Side-chain swaps in a minibinder against a colicin transporter

The starting design is a 94-residue minibinder that sets its strands against a colicin transporter from Enterobacteriaceae, or possibly one domain of that protein. Its sixth strand pairs with a target strand through backbone hydrogen bonds, while neighbouring strands offer a mix of hydrophobic and charged side chains.

Target sequence: MKLSPKAAIEVCEEATRRGIFISVIEAGYWHNPGFQTDMHHRWDSKTRLEREGNFKKNNELAIENIDEDTSEGYTAFIITIVNI

Starting design: LKYREEKIDGRIYKIVIFPGAKKRINKKGELIYPAASLEIVKDDEGDVKLFIRIAYVYLDLKTKKETIFTLALQEIKSEEEFLKIFAKYAKKFQ

Backbone model:
């Protein structure tokens, strides 16, 4: 799912409201035909938090990652969630 | 399956080009082809997660620089699951 910084944060917030874990966030750039990924700016969910069911903390860390990458000049994000 | 392996920030990427898929060269001189990667992610506690990525690779034939355009990224539970999904996409690219 290819998203602006604002939309990416909104997805993380909605995931928390639904009790869903954010799994992967990648920062990158908008391109056609797809999303150009910067493999050095990838965030993965925390396995310990997943086992504990702590989606709130996990998704807070995801948002912190988005904010950090946004401050570095990245303009687009891809987000993967855990399937229910 | 033959694969190329890359390591980026401690993550392992095993990249497999789809056999039989069309490759093309664009006006910029980039070779474009679909590929998959098995991605192995290890956290601080040594727990491992696996992903499959489906992407187009854009290889600049002059500089040899690669740009990855992701079509899908999905967590998987095993290499066996990687092969099942890979086979599904292989049909679509033929």
């Amino acid at each position: 799912m290819k998203l602006s910084p604002k939309a990416a944060i909104e997805v993380c917030e909605e995931a928390t409201r639904r009790g869903i874990f954010i799994s992967v966030i990648e920062a990158g750039y908008w391109h056609n035909p797809g999303f150009q990924t910067d493999m050095h700016h990838r965030w993965d969910s925390k396995t310990r938090l997943e086992r504990e069911g702590n989606f709130k903390k996990n998704n807070e860390l995801a948002i912190e990652n988005i904010d950090e990458d946004t401050s570095e000049g990245y303009t687009a994000f891809i987000i993967t969630i855990v399937n229910i | 399956l033959k694969y190329r392996e890359e390591k980026i920030d401690g993550r392992i990427y095993k990249i497999v080009i789809f056999p039989g898929a069309k490759k093309r060269i664009n006006k910029k001189g980039e070779l474009i082809y679909p590929a998959a990667s098995l991605e192995i992610v290890k956290d601080d506690e040594g727990d491992v997660k696996l992903f499959i990525r489906i992407a187009y690779v854009y290889l600049d034939l002059k500089t040899k620089k690669e740009t990855i355009f992701t079509l899908a990224l999905q967590e998987i539970k095993s290499e066996e699951e990687f092969l099942k999904i890979f086979a599904k996409y292989a049909k679509k690219f033929q």

Every structure here is computed, and each gain, loss or lack of change is an estimate rather than a measurement. Each mutant is compared with the baseline, the best design so far. Residues belong to the binder unless marked as the target's.

Q: What happens when Asp9, in a loop, is swapped to Ser?

A: The swap is predicted to be harmless, and the baseline stays as it is. Asp9 lies against target His40 and hydrogen bonds to it, whereas the shorter serine only grazes it. That hydrogen bond appears dispensable.

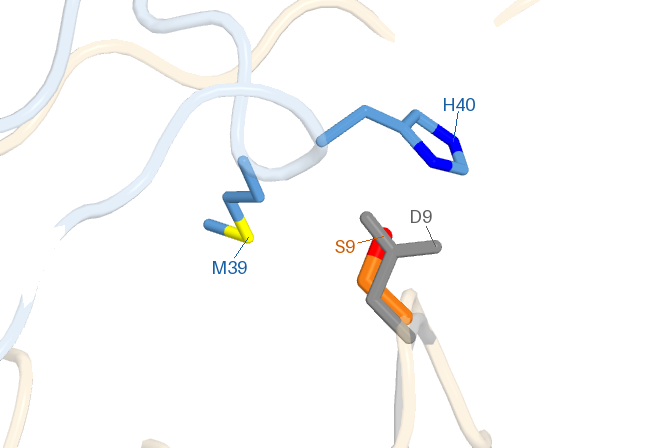
Asp9 to Ser near target Met39 and His40, with the old side chain gray, the new one orange and target residues blue. The close-ups each come from a single predicted structure, whose polar contacts are dashed; some don't hold up in repeat predictions, and the text doesn't count them.

Q: What about Asp43 to Ser, in strand 4?

A: The modelled interface improves, and this mutant becomes the baseline. Serine keeps the hydrogen bond to target Thr47 and also nestles against it. Glu45 and Asp47 gain hydrogen bonds to the same threonine, although Glu45 loses its salt bridges to target Arg48 and Arg51. A small, uncharged side chain may fit more comfortably beside this target helix.

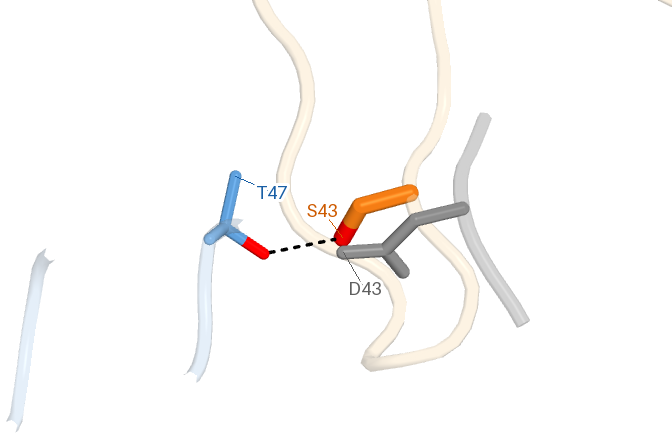
Asp43 to Ser beside target Thr47.

Q: How does Ile8 to His fare in strand 1?

A: It is predicted to be harmful. Isoleucine rests against target Met39 and His40, but histidine touches only His40. The polar ring is probably a poorer partner for methionine than a branched hydrocarbon is.

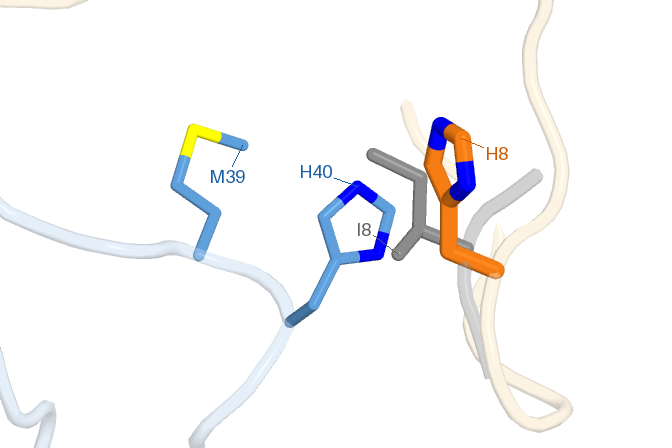
Ile8 to His with target Met39 and His40.

Q: What does Asp9 to Gly do in the loop?

A: The modelled interface deteriorates. Glycine has no lasting contact with the target, so the hold on target His40 goes, and Ser43 and Glu45 lose their hydrogen bonds to target Thr47. Since serine was tolerated with little contact, the likelier cause is glycine's flexibility loosening the loop.

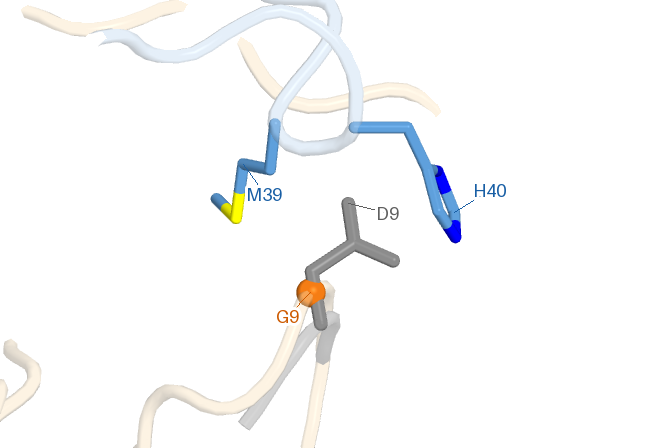
Asp9 to Gly near target Met39 and His40.

Q: Strand 6 carries Phe69. What follows from Phe69 to Ile?

A: This swap is predicted to be helpful and joins Ser43 in the baseline. Phenylalanine touches target His31 and Gln36 in the preceding baseline; isoleucine keeps both and also meets target Gly34. Its compact, branched shape may suit this surface better, and it is a natural strand former.

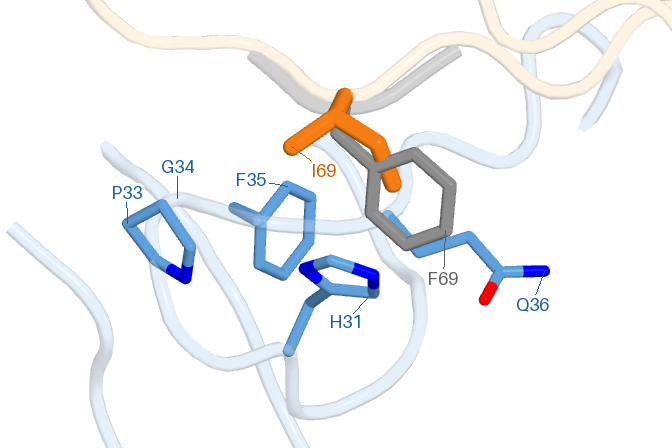
Phe69 to Ile among target His31, Gly34 and Gln36.

Q: What is the effect of Val41 to Arg, in strand 4?

A: The prediction is a harmful one. Valine simply lies against target Asp44. Arginine adds a salt bridge to it and hydrogen bonds to target Thr47 and the backbone of target Ser45, but Ser43 and Glu45 lose their own bonds to that threonine. The long side chain may be displacing its neighbours.

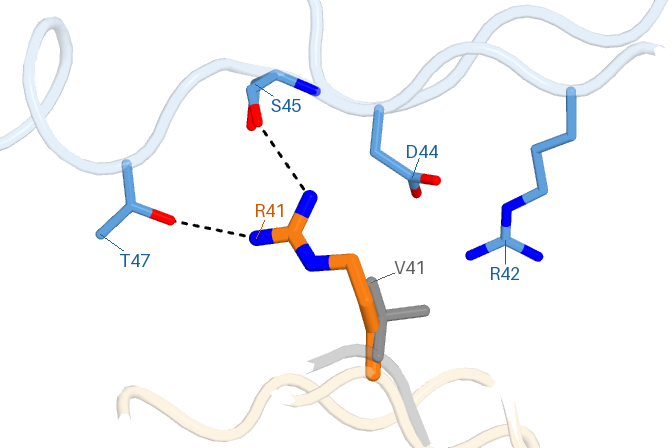
Val41 to Arg with target Asp44, Ser45 and Thr47.

Q: Back in strand 6, what comes of Ile69 to Thr?

A: Here the modelled interface deteriorates. Threonine still meets target Gly34 and picks up target Phe35, but gives up target His31 and Gln36. Both phenylalanine and isoleucine reach those residues, suggesting that threonine is too small or too polar to cover the patch.

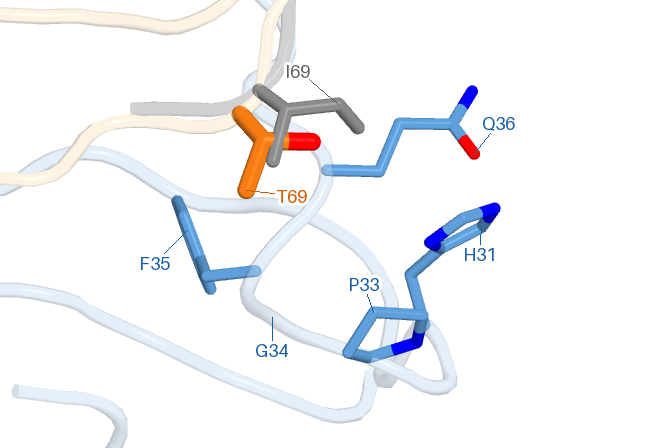
Ile69 to Thr among target His31, Gly34, Phe35 and Gln36.

Q: And next door, Ile68 to His?

A: The swap is predicted to be harmful. The backbone hydrogen bond to target Thr37 survives, and histidine adds contact with target Met39, so the local contacts do not explain the result. The cost may lie farther off, where Arg11 and Val41 lose their salt bridge and contact, respectively, with target Asp44.

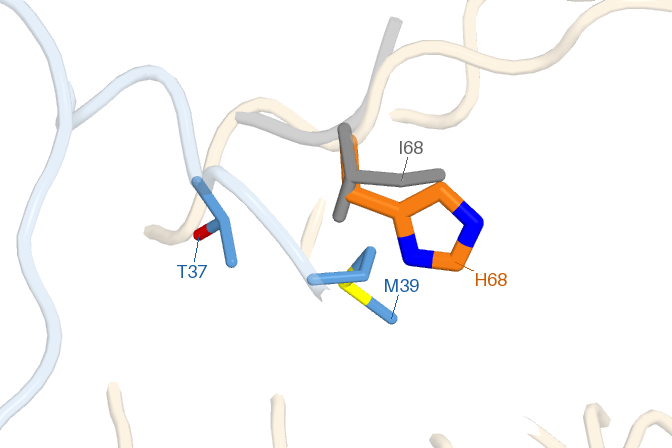
Ile68 to His beside target Thr37 and Met39.

Q: How does strand 4 respond to Ser43 to Val?

A: The modelled interface deteriorates with this mutant. Valine still touches target Thr47 but has no hydroxyl to bond with it, and Glu45 loses its hydrogen bond there too. Taken with the aspartate comparison, this suggests a preference for a small, neutral, polar residue.

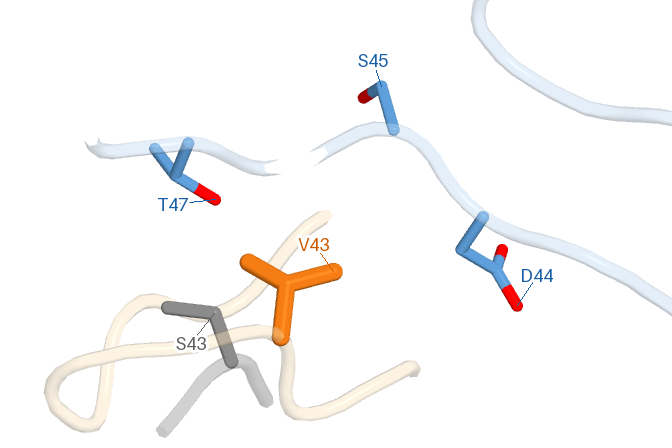
Ser43 to Val beside target Thr47.

Q: What happens with Thr70 to Arg, in strand 6?

A: It is predicted to be very harmful. Threonine pairs backbone to backbone with target Phe35 and hydrogen bonds to target Thr37. Arginine abandons both, instead forming a salt bridge with target Glu26, touching target Ile78 and bonding to target Thr80. These new contacts apparently cannot make up for disturbed strand pairing.

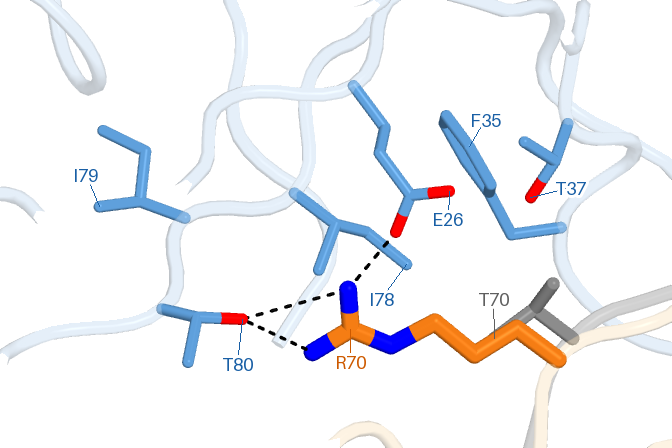
Thr70 to Arg with target Glu26, Phe35, Thr37, Ile78 and Thr80.

Q: What does Asp9 to Gly do now that the baseline contains Ile69?

A: Again the modelled interface deteriorates. The hydrogen bond to target His40 disappears, and Glu45 loses contacts with target Thr47 and Arg48. A similar result in a different background supports the inference that this loop benefits from having a side chain here.

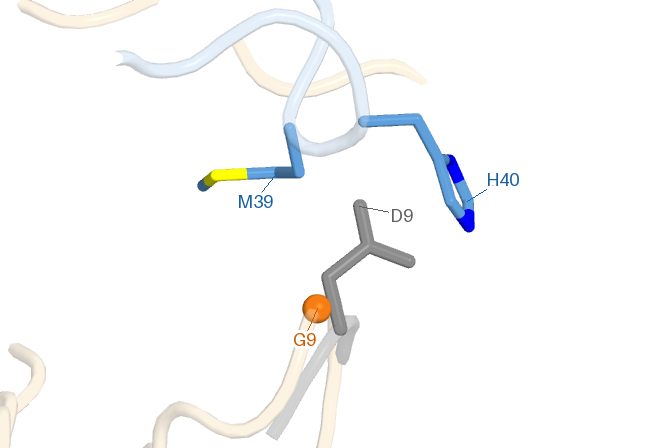
Asp9 to Gly near target Met39 and His40.

Q: Farther along strand 6, what about Glu75 to Arg?

A: This one is predicted to be helpful, and Arg75 is carried forward with Ser43 and Ile69. Glutamate hydrogen bonds to target Ser23. Arginine keeps that bond, adds a salt bridge to target Glu50 and lies against target Val82. Positive charge on a long stem seems to suit this acidic and hydrophobic corner, even though Ser43 and Glu45 lose their hydrogen bonds to target Thr47.

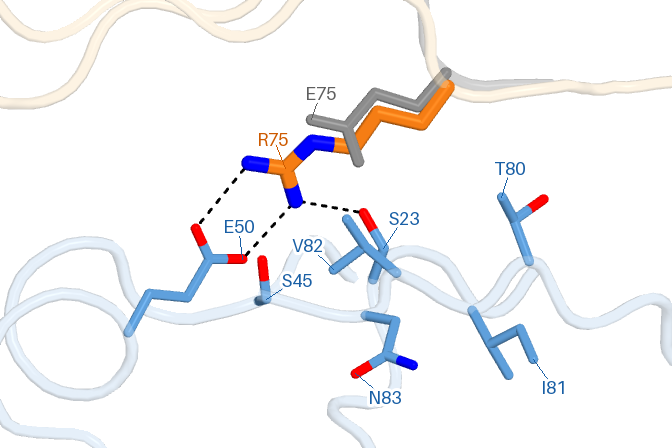
Glu75 to Arg with target Ser23, Glu50 and Val82.

Q: At the same position, what does Arg75 to Ser bring?

A: The modelled interface deteriorates sharply. Serine bonds to the backbone of target Asn83 but loses target Ser23, Glu50 and Val82. Lys49 takes over the salt bridge to target Glu50, seemingly without compensating. Both reach and charge probably matter at position 75.

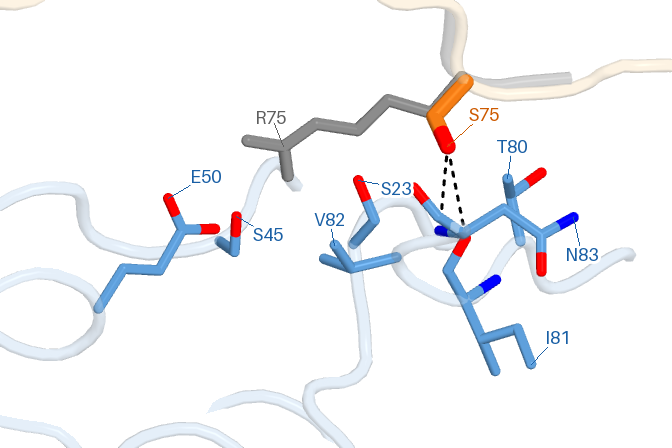
Arg75 to Ser with target Ser23, Glu50, Val82 and Asn83.

Q: In strand 2, how does Arg11 to Trp turn out?

A: The swap is predicted to do considerable harm. Arginine forms a salt bridge with target Asp44 and bonds to the backbone of target Met39, despite lying against the like-charged target Arg42. Tryptophan keeps only the contact with that arginine, and Ile8 comes away from target Met39 and His40. A rigid, uncharged ring seems unable to connect these polar partners.

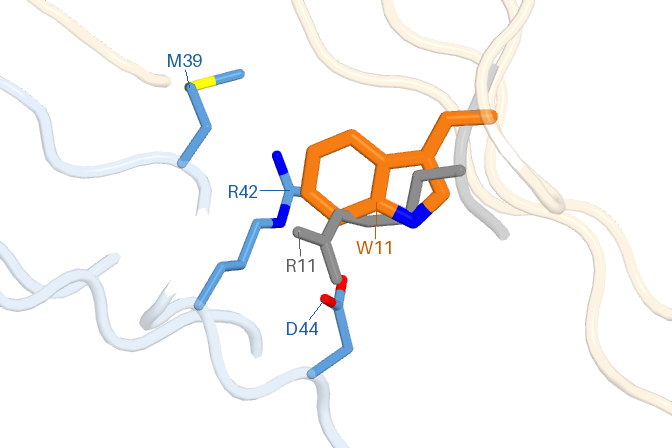
Arg11 to Trp with target Met39, Arg42 and Asp44.

Q: What is the result of Phe51 to Asp, in strand 5?

A: The modelled interface deteriorates greatly. Phenylalanine covers target Val24. Aspartate trades that hydrophobic contact for a salt bridge with target Arg42, while sitting near the like-charged target Asp44. Arg75 also loses target Glu50 and Val82. Placing a charge against this nonpolar spot is likely costly.

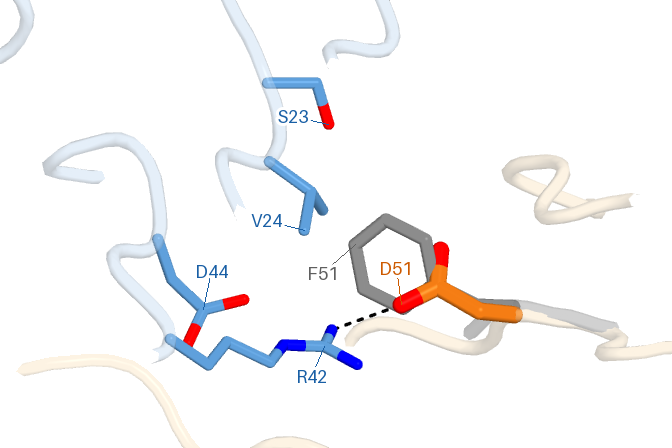
Phe51 to Asp with target Val24, Arg42 and Asp44.

Q: Returning to strand 6, what about Thr70 to Phe?

A: It is predicted to be harmful. Phenylalanine keeps the backbone pairing with target Phe35 and the contact with target Ile78, but loses the hydrogen bond to target Thr37. Leu73 also parts from target Ile78 and Thr80. With arginine faring worse still against its own baseline, this position seems to want a small hydroxyl-bearing side chain.

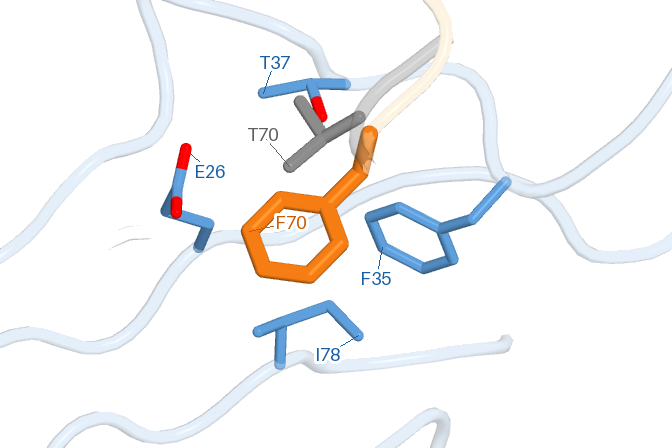
Thr70 to Phe with target Phe35, Thr37 and Ile78.

Q: How does Glu39 to Tyr affect the design at strand 4?

A: A very harmful effect is predicted. Glutamate forms a salt bridge with target Arg42, whereas tyrosine merely leans against it. Because Arg11 and Arg53 are also close to that target arginine, the negative charge may be needed to balance a crowd of positive ones.

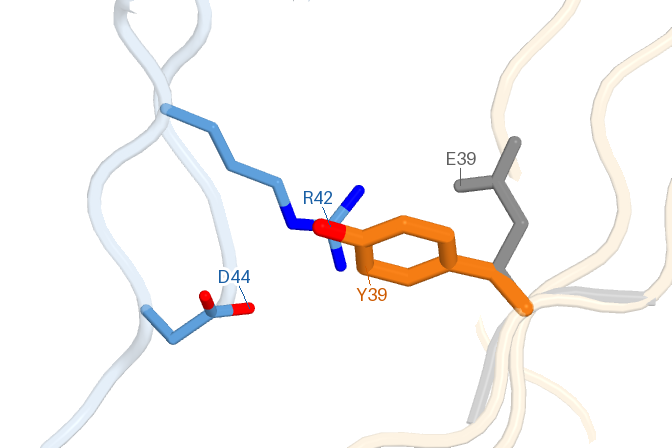
Glu39 to Tyr with target Arg42 and Asp44.

The best design overall carries Asp43 to Ser, Phe69 to Ile and Glu75 to Arg. It is predicted to be far better than the starting design, and its interface is modelled with confidence.

Final design: LKYREEKIDGRIYKIVIFPGAKKRINKKGELIYPAASLEIVKSDEGDVKLFIRIAYVYLDLKTKKETIITLALQRIKSEEEFLKIFAKYAKKFQ

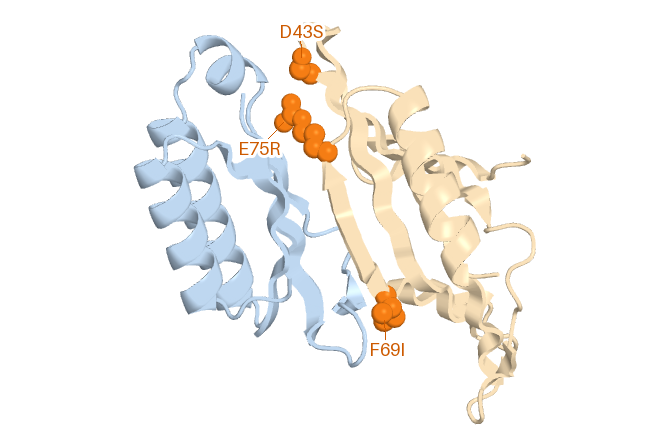
The final complex, with the target pale blue, the binder pale orange and side chains that differ from the start as orange spheres.

For this target, the predictions favor a binder strand paired with target Phe35 and Thr37, with threonine at position 70 and isoleucine at 68 and 69. They favor hydrophobic cover from Phe51 over target Val24 and from Ile8 over target Met39. The preferred charges are Arg11 facing target Asp44, Glu39 facing target Arg42, and a long, positive Arg75 reaching target Glu50 and Val82. Beside target Asp44 and Thr47, compact Val41 and small, polar Ser43 do best among the residues tried.

The predictions argue against glycine at position 9, bulk at 70, a short side chain at 75 and aromatic rings in place of the charges at 11 and 39. They also caution against adding salt bridges at the expense of existing contacts: the swaps to Arg41, Arg70 and Asp51 each gain one, yet the modelled interface deteriorates every time.